Mutating a minibinder against a hydrogenase maturation protease

The surface covered by this binder, on the hydrogenase maturation protease from Thiohalophilus, consisted of a largely hydrophobic helix bearing a glutamate and a neighbouring loop with an exposed phenylalanine. The binder, 75 residues long, met it with two helices. All structures, and all gains, losses and neutral effects described here, were computed rather than measured.

Target sequence: MKALLIAGIGSPFGADQLGWQVVDDLQKSAAATLQHCTFLKLDRPGAGLIERLQGYARVILIDALQAGRPRGTLVRLDAEQISEQAAGLSSHNFGVAEAVALGRVMGQLPQELVLYGLDAGEKPDMAFETGETEQLVARVVHELSERERDQIISSPER

Starting binder: SEERRRKYEYARELKEIFAPGFRKLARRLRLSPEGLAELRRKFLEAFEAIFRARGLERDPEMLEVLDEFKRALNQ

Predicted starting complex, target first:
Amino acid sequence: MKALLIAGIGSPFGADQLGWQVVDDLQKSAAATLQHCTFLKLDRPGAGLIERLQGYARVILIDALQAGRPRGTLVRLDAEQISEQAAGLSSHNFGVAEAVALGRVMGQLPQELVLYGLDAGEKPDMAFETGETEQLVARVVHELSERERDQIISSPER
Amino acid sequence: SEERRRKYEYARELKEIFAPGFRKLARRLRLSPEGLAELRRKFLEAFEAIFRARGLERDPEMLEVLDEFKRALNQ
Repeated sequence: MKALLIAGIGSPFGADQLGWQVVDDLQKSAAATLQHCTFLKLDRPGAGLIERLQGYARVILIDALQAGRPRGTLVRLDAEQISEQAAGLSSHNFGVAEAVALGRVMGQLPQELVLYGLDAGEKPDMAFETGETEQLVARVVHELSERERDQIISSPER
Repeated sequence: SEERRRKYEYARELKEIFAPGFRKLARRLRLSPEGLAELRRKFLEAFEAIFRARGLERDPEMLEVLDEFKRALNQ
């Protein structure tokens, strides 16, 4: 069993590139916390997302959203919160929120599942700039570093 | 309208994914009648929550899809 999957959800167009941009940037990182991660780029995986998550204790999803916040607003959602963002993550198609909801009822979600995203704001057709994606990359690396330190110190304080 | 057709197609896709998911899990787990009823309830609750989040619960055509889903869970 592998410990950590980082999966970028996206497409080659506009703000939807975010998940793929961030995965590329994370793979270039020399941070020790990322040396044992599996990285995937997924093109709107639909219900198949859950099958792609099998075998991992922890999964980080990365996806753009459009939920009425200023462009570049960073969000971090747990599995329940992902379901609450269904309209923002996919307004017309079976998307990540629906797949996660299915995985929850099937008992097939990883023990730890979070989604990081940036709100595209009023410019969904424009790719995020390097400064914006670097913000998200740094946040992910920081959380992973804190997670490792908490595990070494132990205790449920996390 | 085109928006309504898109919503209908979405509702049907949701059923076509959730219903087989339920059947797979029910077969794999070999649940008691009580366990199966609980699983059916969980699947219905998740499906209905998505319906409400997408504003589908007030349209008779979408409610028809919900009824089809309920019937599929009872097979």

At the start, the binder's first helix laid Tyr10, Glu13, Leu14, Ile17 and Phe18 around target Asn93, Phe94, Glu98, Ala101 and Leu102, with Leu25 reaching Met106. On its second helix, Phe43 covered target Val105 and Met106, while Ile50 and Arg54 met Glu98. Each trial was compared with the parent sequence, the best design up to that point. Mutations are always in the binder.

Trial 1. Mutant Ile17→Tyr; predicted target binding was enhanced. Isoleucine, on the first helix, had touched target Ala47 and Phe94. Tyrosine kept both, extended to Ala99 and Leu102, and hydrogen-bonded to the Ala47 backbone. Its longer reach and polar tip probably outweighed binder Phe18 losing touch with Phe94. Tyr17 entered the parent sequence.

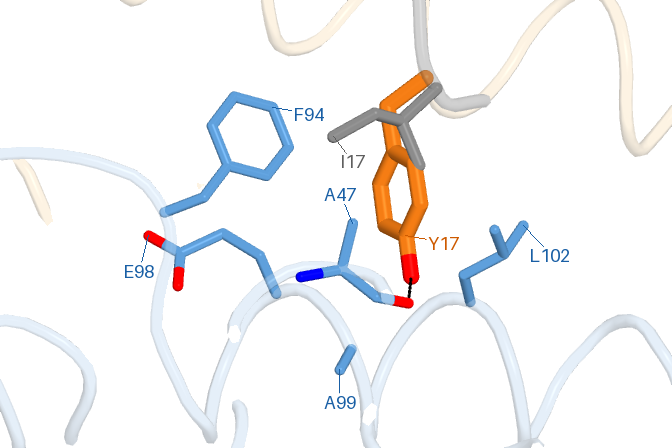
Ile17→Tyr near target Ala47, Phe94 and Leu102, with the old side chain gray, the new one orange and target residues blue. Throughout, dashed lines are the polar contacts of just the one model drawn; the description keeps to bonds found in a majority of the models.

Trial 2. Phe43→Leu + Ala46→Gly + Arg54→Ile had a large predicted cost for complex formation, and the variant could not be placed reliably on the target. In the parent sequence, Phe43 covered target Leu102 and Val105, Ala46 grazed Ala101 and Val105, and Arg54 formed a salt bridge with Glu98. Isoleucine cannot pair charges and glycine tends to loosen helices, but the causes could not be separated. The variant was dropped.

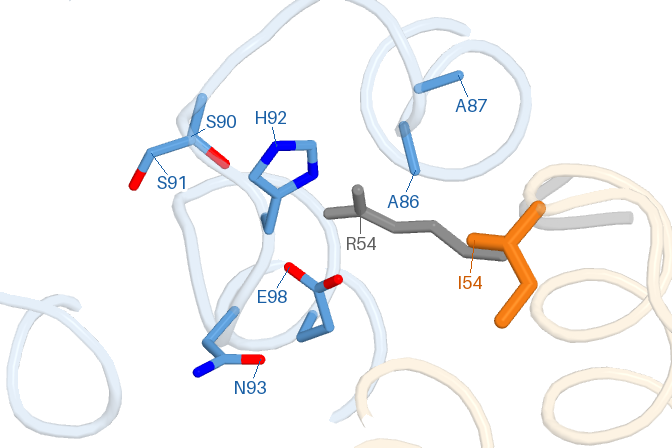
Arg54→Ile, overlaid on the parent's pose, near target Ser90, Ser91 and Glu98.

Trial 3. Tyr17→Phe: a much worse binder, by prediction. The ring still lay against target Ala47, Phe94, Ala99 and Leu102, but without a hydroxyl it lost the hydrogen bond to the Ala47 backbone. This suggested that a large ring here depended on its polar tip, at least in this sequence. Tyr17 stayed.

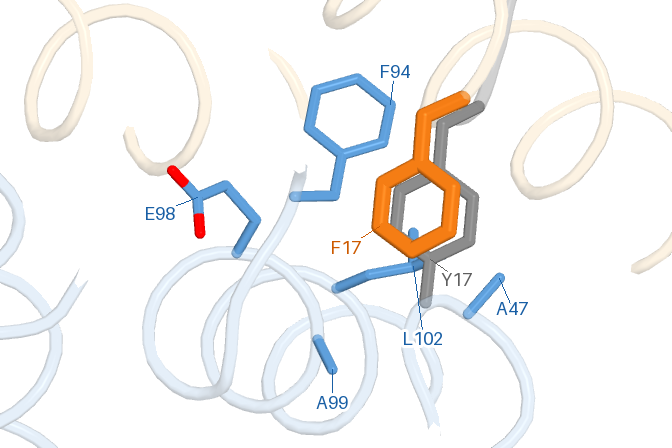
Tyr17→Phe beside target Ala47, Phe94, Ala99 and Leu102.

Trial 4. In the Arg54→Tyr variant, the binder's modelled hold on the target was far weaker, and no dependable arrangement of the complex emerged. Tyrosine lacks the positive charge with which arginine had paired with target Glu98. As the only mutation, it marked Arg54 as important, probably through that salt bridge. Arginine was retained.

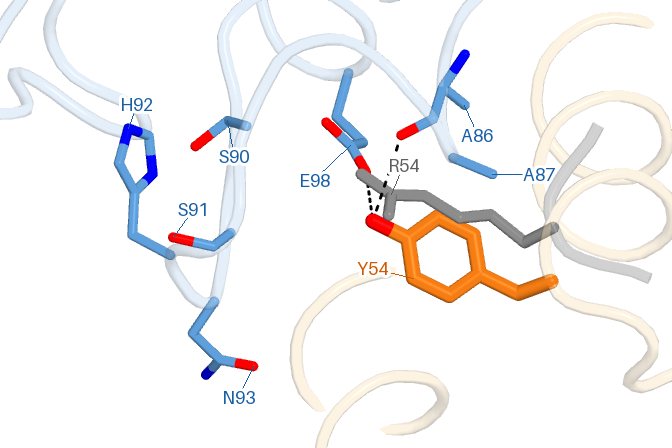
Arg54→Tyr beside target Glu98 and the loop from Ser90 to Asn93.

Trial 5. Upon Leu25→Gln, the complex was predicted to form more readily. Leucine had rested against target Met106. Glutamine kept that contact and added a hydrogen bond to the Met106 backbone, although binder Tyr17 lost its bond to Ala47 and its reach to Ala99 and Leu102. An unbranched side chain may have fitted this end of the site better. Gln25 was carried forward.

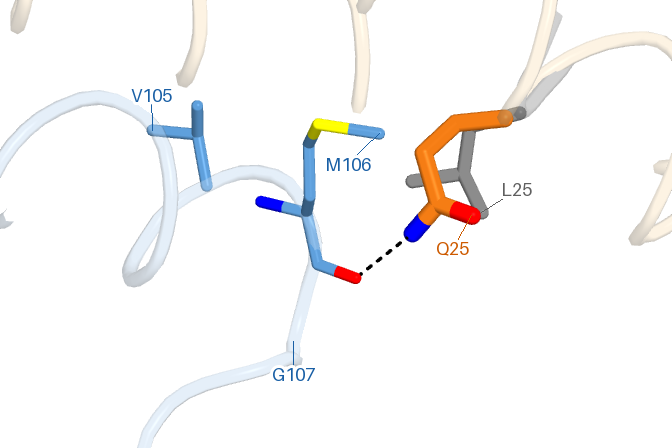
Leu25→Gln beside target Val105, Met106 and Gly107.

Trial 6. Mutant Leu14→Phe + Tyr17→Thr + Gln25→Glu; predicted binding was greatly diminished, with no trustworthy placement on the target. Leu14 had lain against target Phe94 and Glu98, Tyr17 against Ala47 and Phe94, and Gln25 against Met106. A ring at position 14 may have crowded the interface, and glutamate cannot donate a hydrogen bond as glutamine does, but no single mutation could be blamed. None was kept.

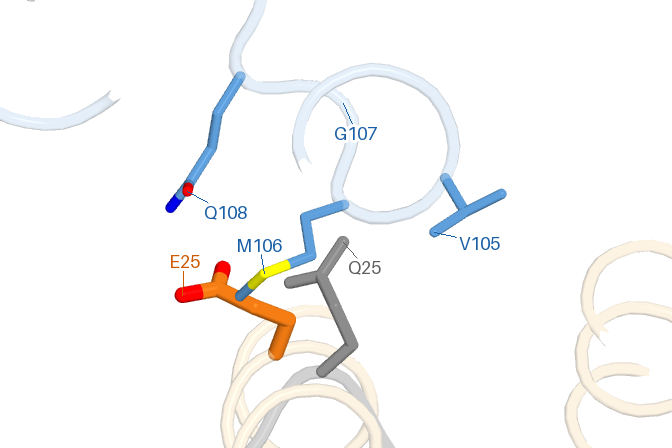
Gln25→Glu, overlaid on the parent's pose, near target Met106 and Gln108.

Trial 7. For Lys42→Glu, the computed consequence for complex formation was a large loss. Both side chains only brushed target Val105 from the second helix. Elsewhere, binder Tyr10 traded Asn93 for Phe94, and Tyr17 regained its bond to Ala47. These contacts did not explain the loss, though the charge reversal may have mattered. Lys42 remained.

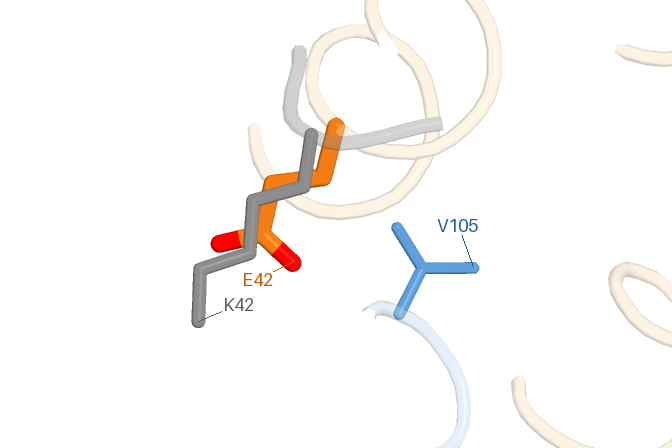
Lys42→Glu next to target Val105.

Trial 8. Tyr17→Thr + Leu29→Lys + Ala49→Leu: a better predicted binder. Threonine gave up target Ala47 but kept Phe94, and position 29 stayed clear of the target. Leu49 lightly touched Ser83, Glu84 and Arg104, where alanine had made no lasting contact, and binder Arg54 gained a hydrogen bond to the Ser90 backbone. The credit could not be divided, but position 17 evidently did not need a ring in this setting. All three mutations joined the parent sequence.

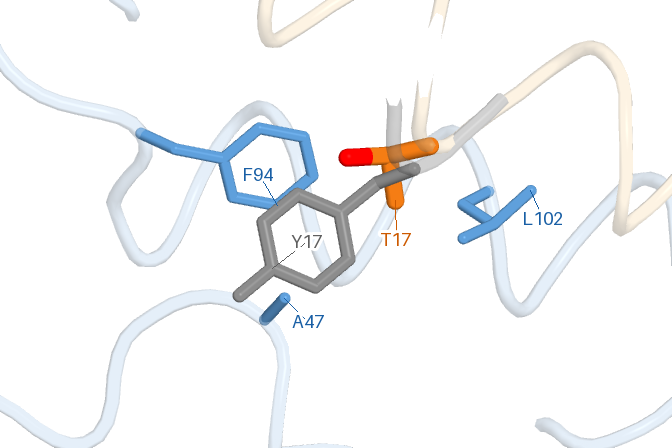
Tyr17→Thr near target Ala47, Phe94 and Leu102.

Trial 9. In the Leu49→Glu variant, the predicted hold on the target was weaker. Glutamate still skimmed target Ser83 and Glu84 but no longer Arg104. Binder Arg6 lost its contact with His92, and Arg54 its bond to Ser90. A negative charge beside Glu84 was plausibly less welcome than a nonpolar side chain. Leu49 was kept.

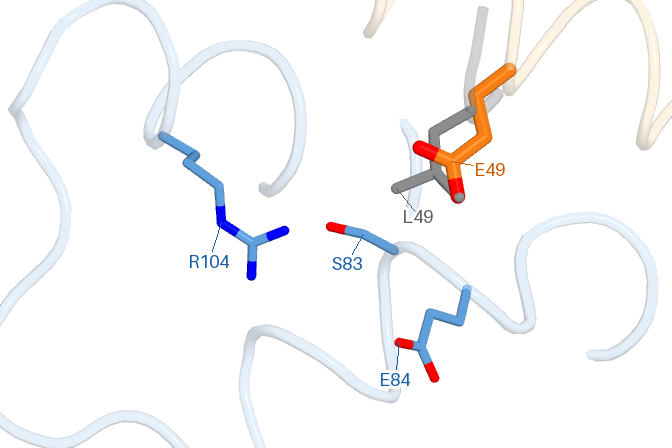
Leu49→Glu near target Ser83, Glu84 and Arg104.

Trial 10. Upon Leu49→Tyr, the modelled complex formed far less readily. Tyrosine settled against target Glu84 and hydrogen-bonded to its backbone, a closer engagement than leucine's. However, binder Ile50 lost Ala101, and Arg54 lost Ala86 and its bond to the Ser91 backbone. The bulky ring seemed to gain its contact at the expense of more valuable ones, and it was discarded.

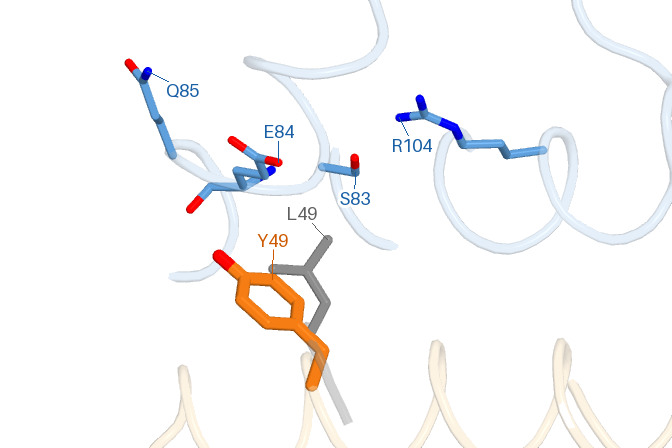
Leu49→Tyr near target Ser83, Glu84, Gln85 and Arg104.

Trial 11. Mutant Glu13→Gly + Lys24→Glu + Phe43→Leu; computed binding was sharply diminished. Position 13 exchanged target Phe94 for a faint touch of Ala47, and position 24 lost its slight contact with Met106. Leu43 reached Leu102 and Met106 as well as Val105, but the whole binder shifted, with Leu14 leaving Phe94 and Tyr10 leaving Asn93. That displacement may explain the loss, though no one mutation could be tied to it. The parent sequence stood.

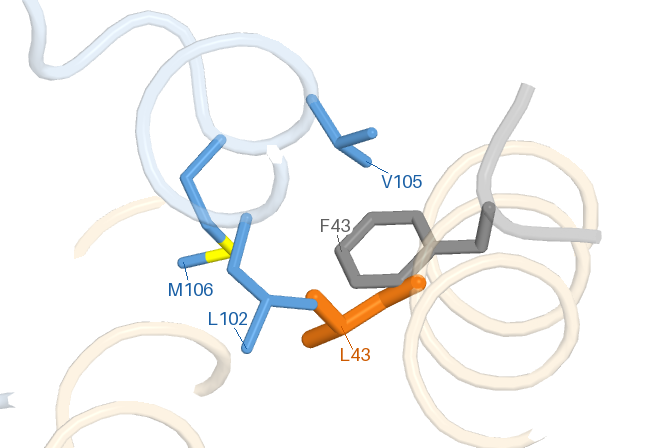
Phe43→Leu beside target Leu102, Val105 and Met106.

Trial 12. Arg12→Val made essentially no difference to predicted complex formation. Neither side chain made lasting contact with the target, which probably explains why this first-helix position tolerated a change in both size and charge. Arg12 was left in place.

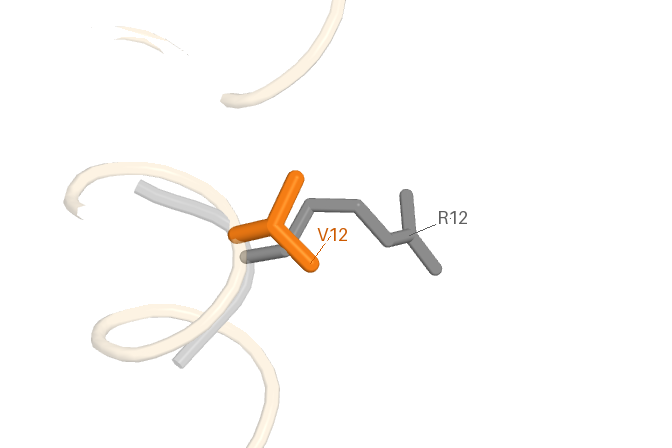
Arg12→Val, with no target residue near enough to be drawn.

Trial 13. Pro20→Glu: a better binder, as modelled. Neither residue engaged the target, and the only change at the interface was binder Arg6 losing His92, so contacts did not account for the gain. Proline lacks the backbone hydrogen that helices use for bonding, and replacing it may have steadied the first helix. Glu20 became part of the parent sequence.

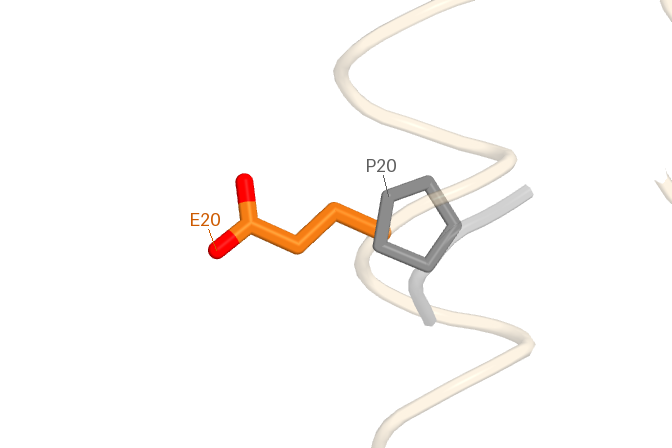
Pro20→Glu, with no target residue close enough to be shown.

Trial 14. In the Lys7→Ala + Leu49→Ser + Ile50→Glu variant, the expected hold on the target was weaker. Ala7 newly grazed target His92, while Ser49 lost leucine's contact with Ser83. Ile50 had nestled among Ser83, Ala97, Glu98 and Ala101; glutamate kept only the last two and brought its negative charge close to Glu98. Binder Arg54 also let go of Ala86 and Ser90. Repulsion was a plausible cause, but it was not tested alone. The variant was set aside.

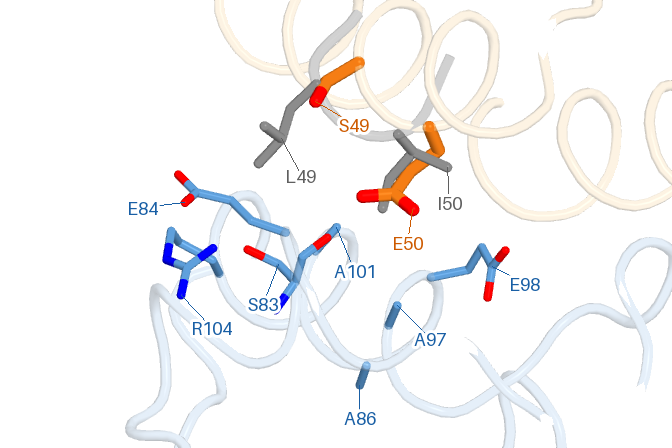
Ile50→Glu + Leu49→Ser near target Ser83, Ala97, Glu98 and Ala101.

Trial 15. Upon Gln25→His, the complex was predicted to form about as readily. Histidine, which can also donate a hydrogen bond, reproduced both glutamine's contact with target Met106 and its bond to that residue's backbone. With nothing gained, Gln25 stayed.

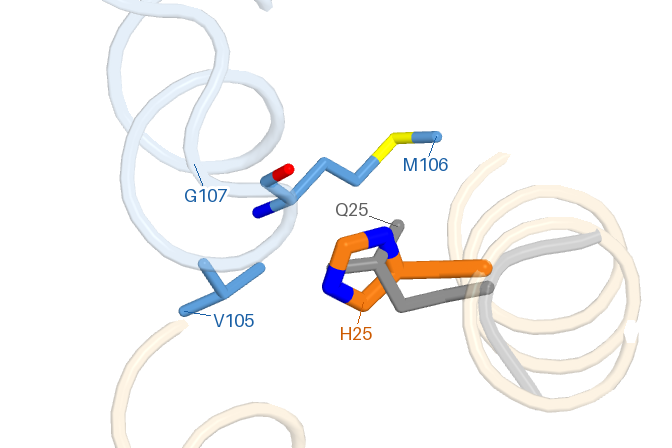
Gln25→His beside target Val105, Met106 and Gly107.

Trial 16. Mutant Glu13→Trp; predicted binding was greatly diminished. Glutamate had only skirted target Phe94, whereas tryptophan pressed against both Asn93 and Phe94. On the second helix, Arg54 exchanged its bonds to the Ser90 and Ser91 backbone for one to Ala86, and Ile50 lost Ser83. The large ring may have disturbed how the loop sat against the binder. Glu13 was retained.

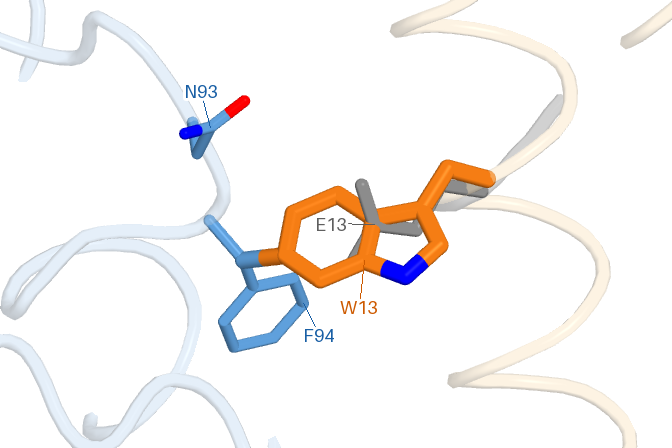
Glu13→Trp beside target Asn93 and Phe94.

Trial 17. Gln25→Met left computed complex formation about unchanged. Methionine lay against target Met106 without any hydrogen bond. That bond was therefore dispensable, and the advantage of glutamine over leucine may have owed more to shape, since methionine and histidine also lack leucine's aliphatic fork. Gln25 remained.

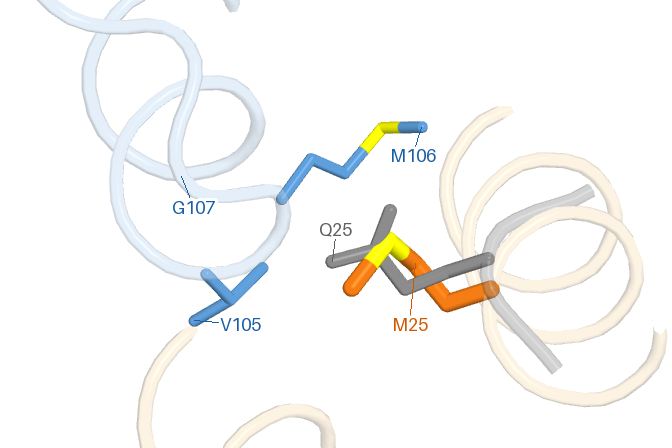
Gln25→Met beside target Val105, Met106 and Gly107.

The best design overall came from trial 13 and carried Ile17→Thr + Pro20→Glu + Leu25→Gln + Leu29→Lys + Ala49→Leu. It was predicted to bind far better than the starting design, with a confidently modelled interface.

Final binder: SEERRRKYEYARELKETFAEGFRKQARRKRLSPEGLAELRRKFLEAFELIFRARGLERDPEMLEVLDEFKRALNQ

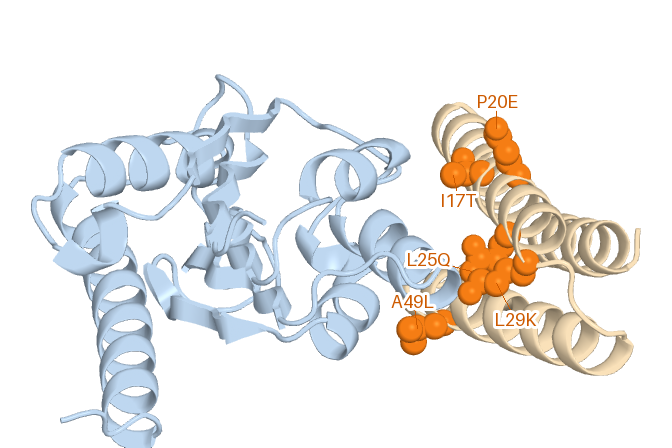
The whole final complex, with the target pale blue, the binder pale orange and the side chains that differ from the start as orange spheres.

For this target, the predictions favored a binder centred on Glu98 and the adjoining loop. Binder Arg54 supplied a positive charge for Glu98 and hydrogen bonds to the backbone of Ser90, Ser91 and Asn93, while Tyr10 added a hydrogen bond to Glu98. Around them, binder Leu14, Phe18, Phe43 and Ile50 gave nonpolar cover to target Phe94, Ala97, Ala101, Leu102 and Val105.

At the margins, the predictions favored leucine over glutamate or tyrosine at binder position 49, and glutamine, histidine or methionine at position 25, against target Met106. Position 17 accepted tyrosine or, alongside other mutations, threonine, but fared badly with phenylalanine. Away from the target, glutamate was preferred to proline at position 20.

The changes to avoid, by these predictions, were replacing Arg54, putting an acid at position 42 or 49 and possibly 50, and adding bulky rings at 13 or 49. Those rings made new contacts of their own, but Arg54 lost part of its grip on the target loop and predicted binding fell.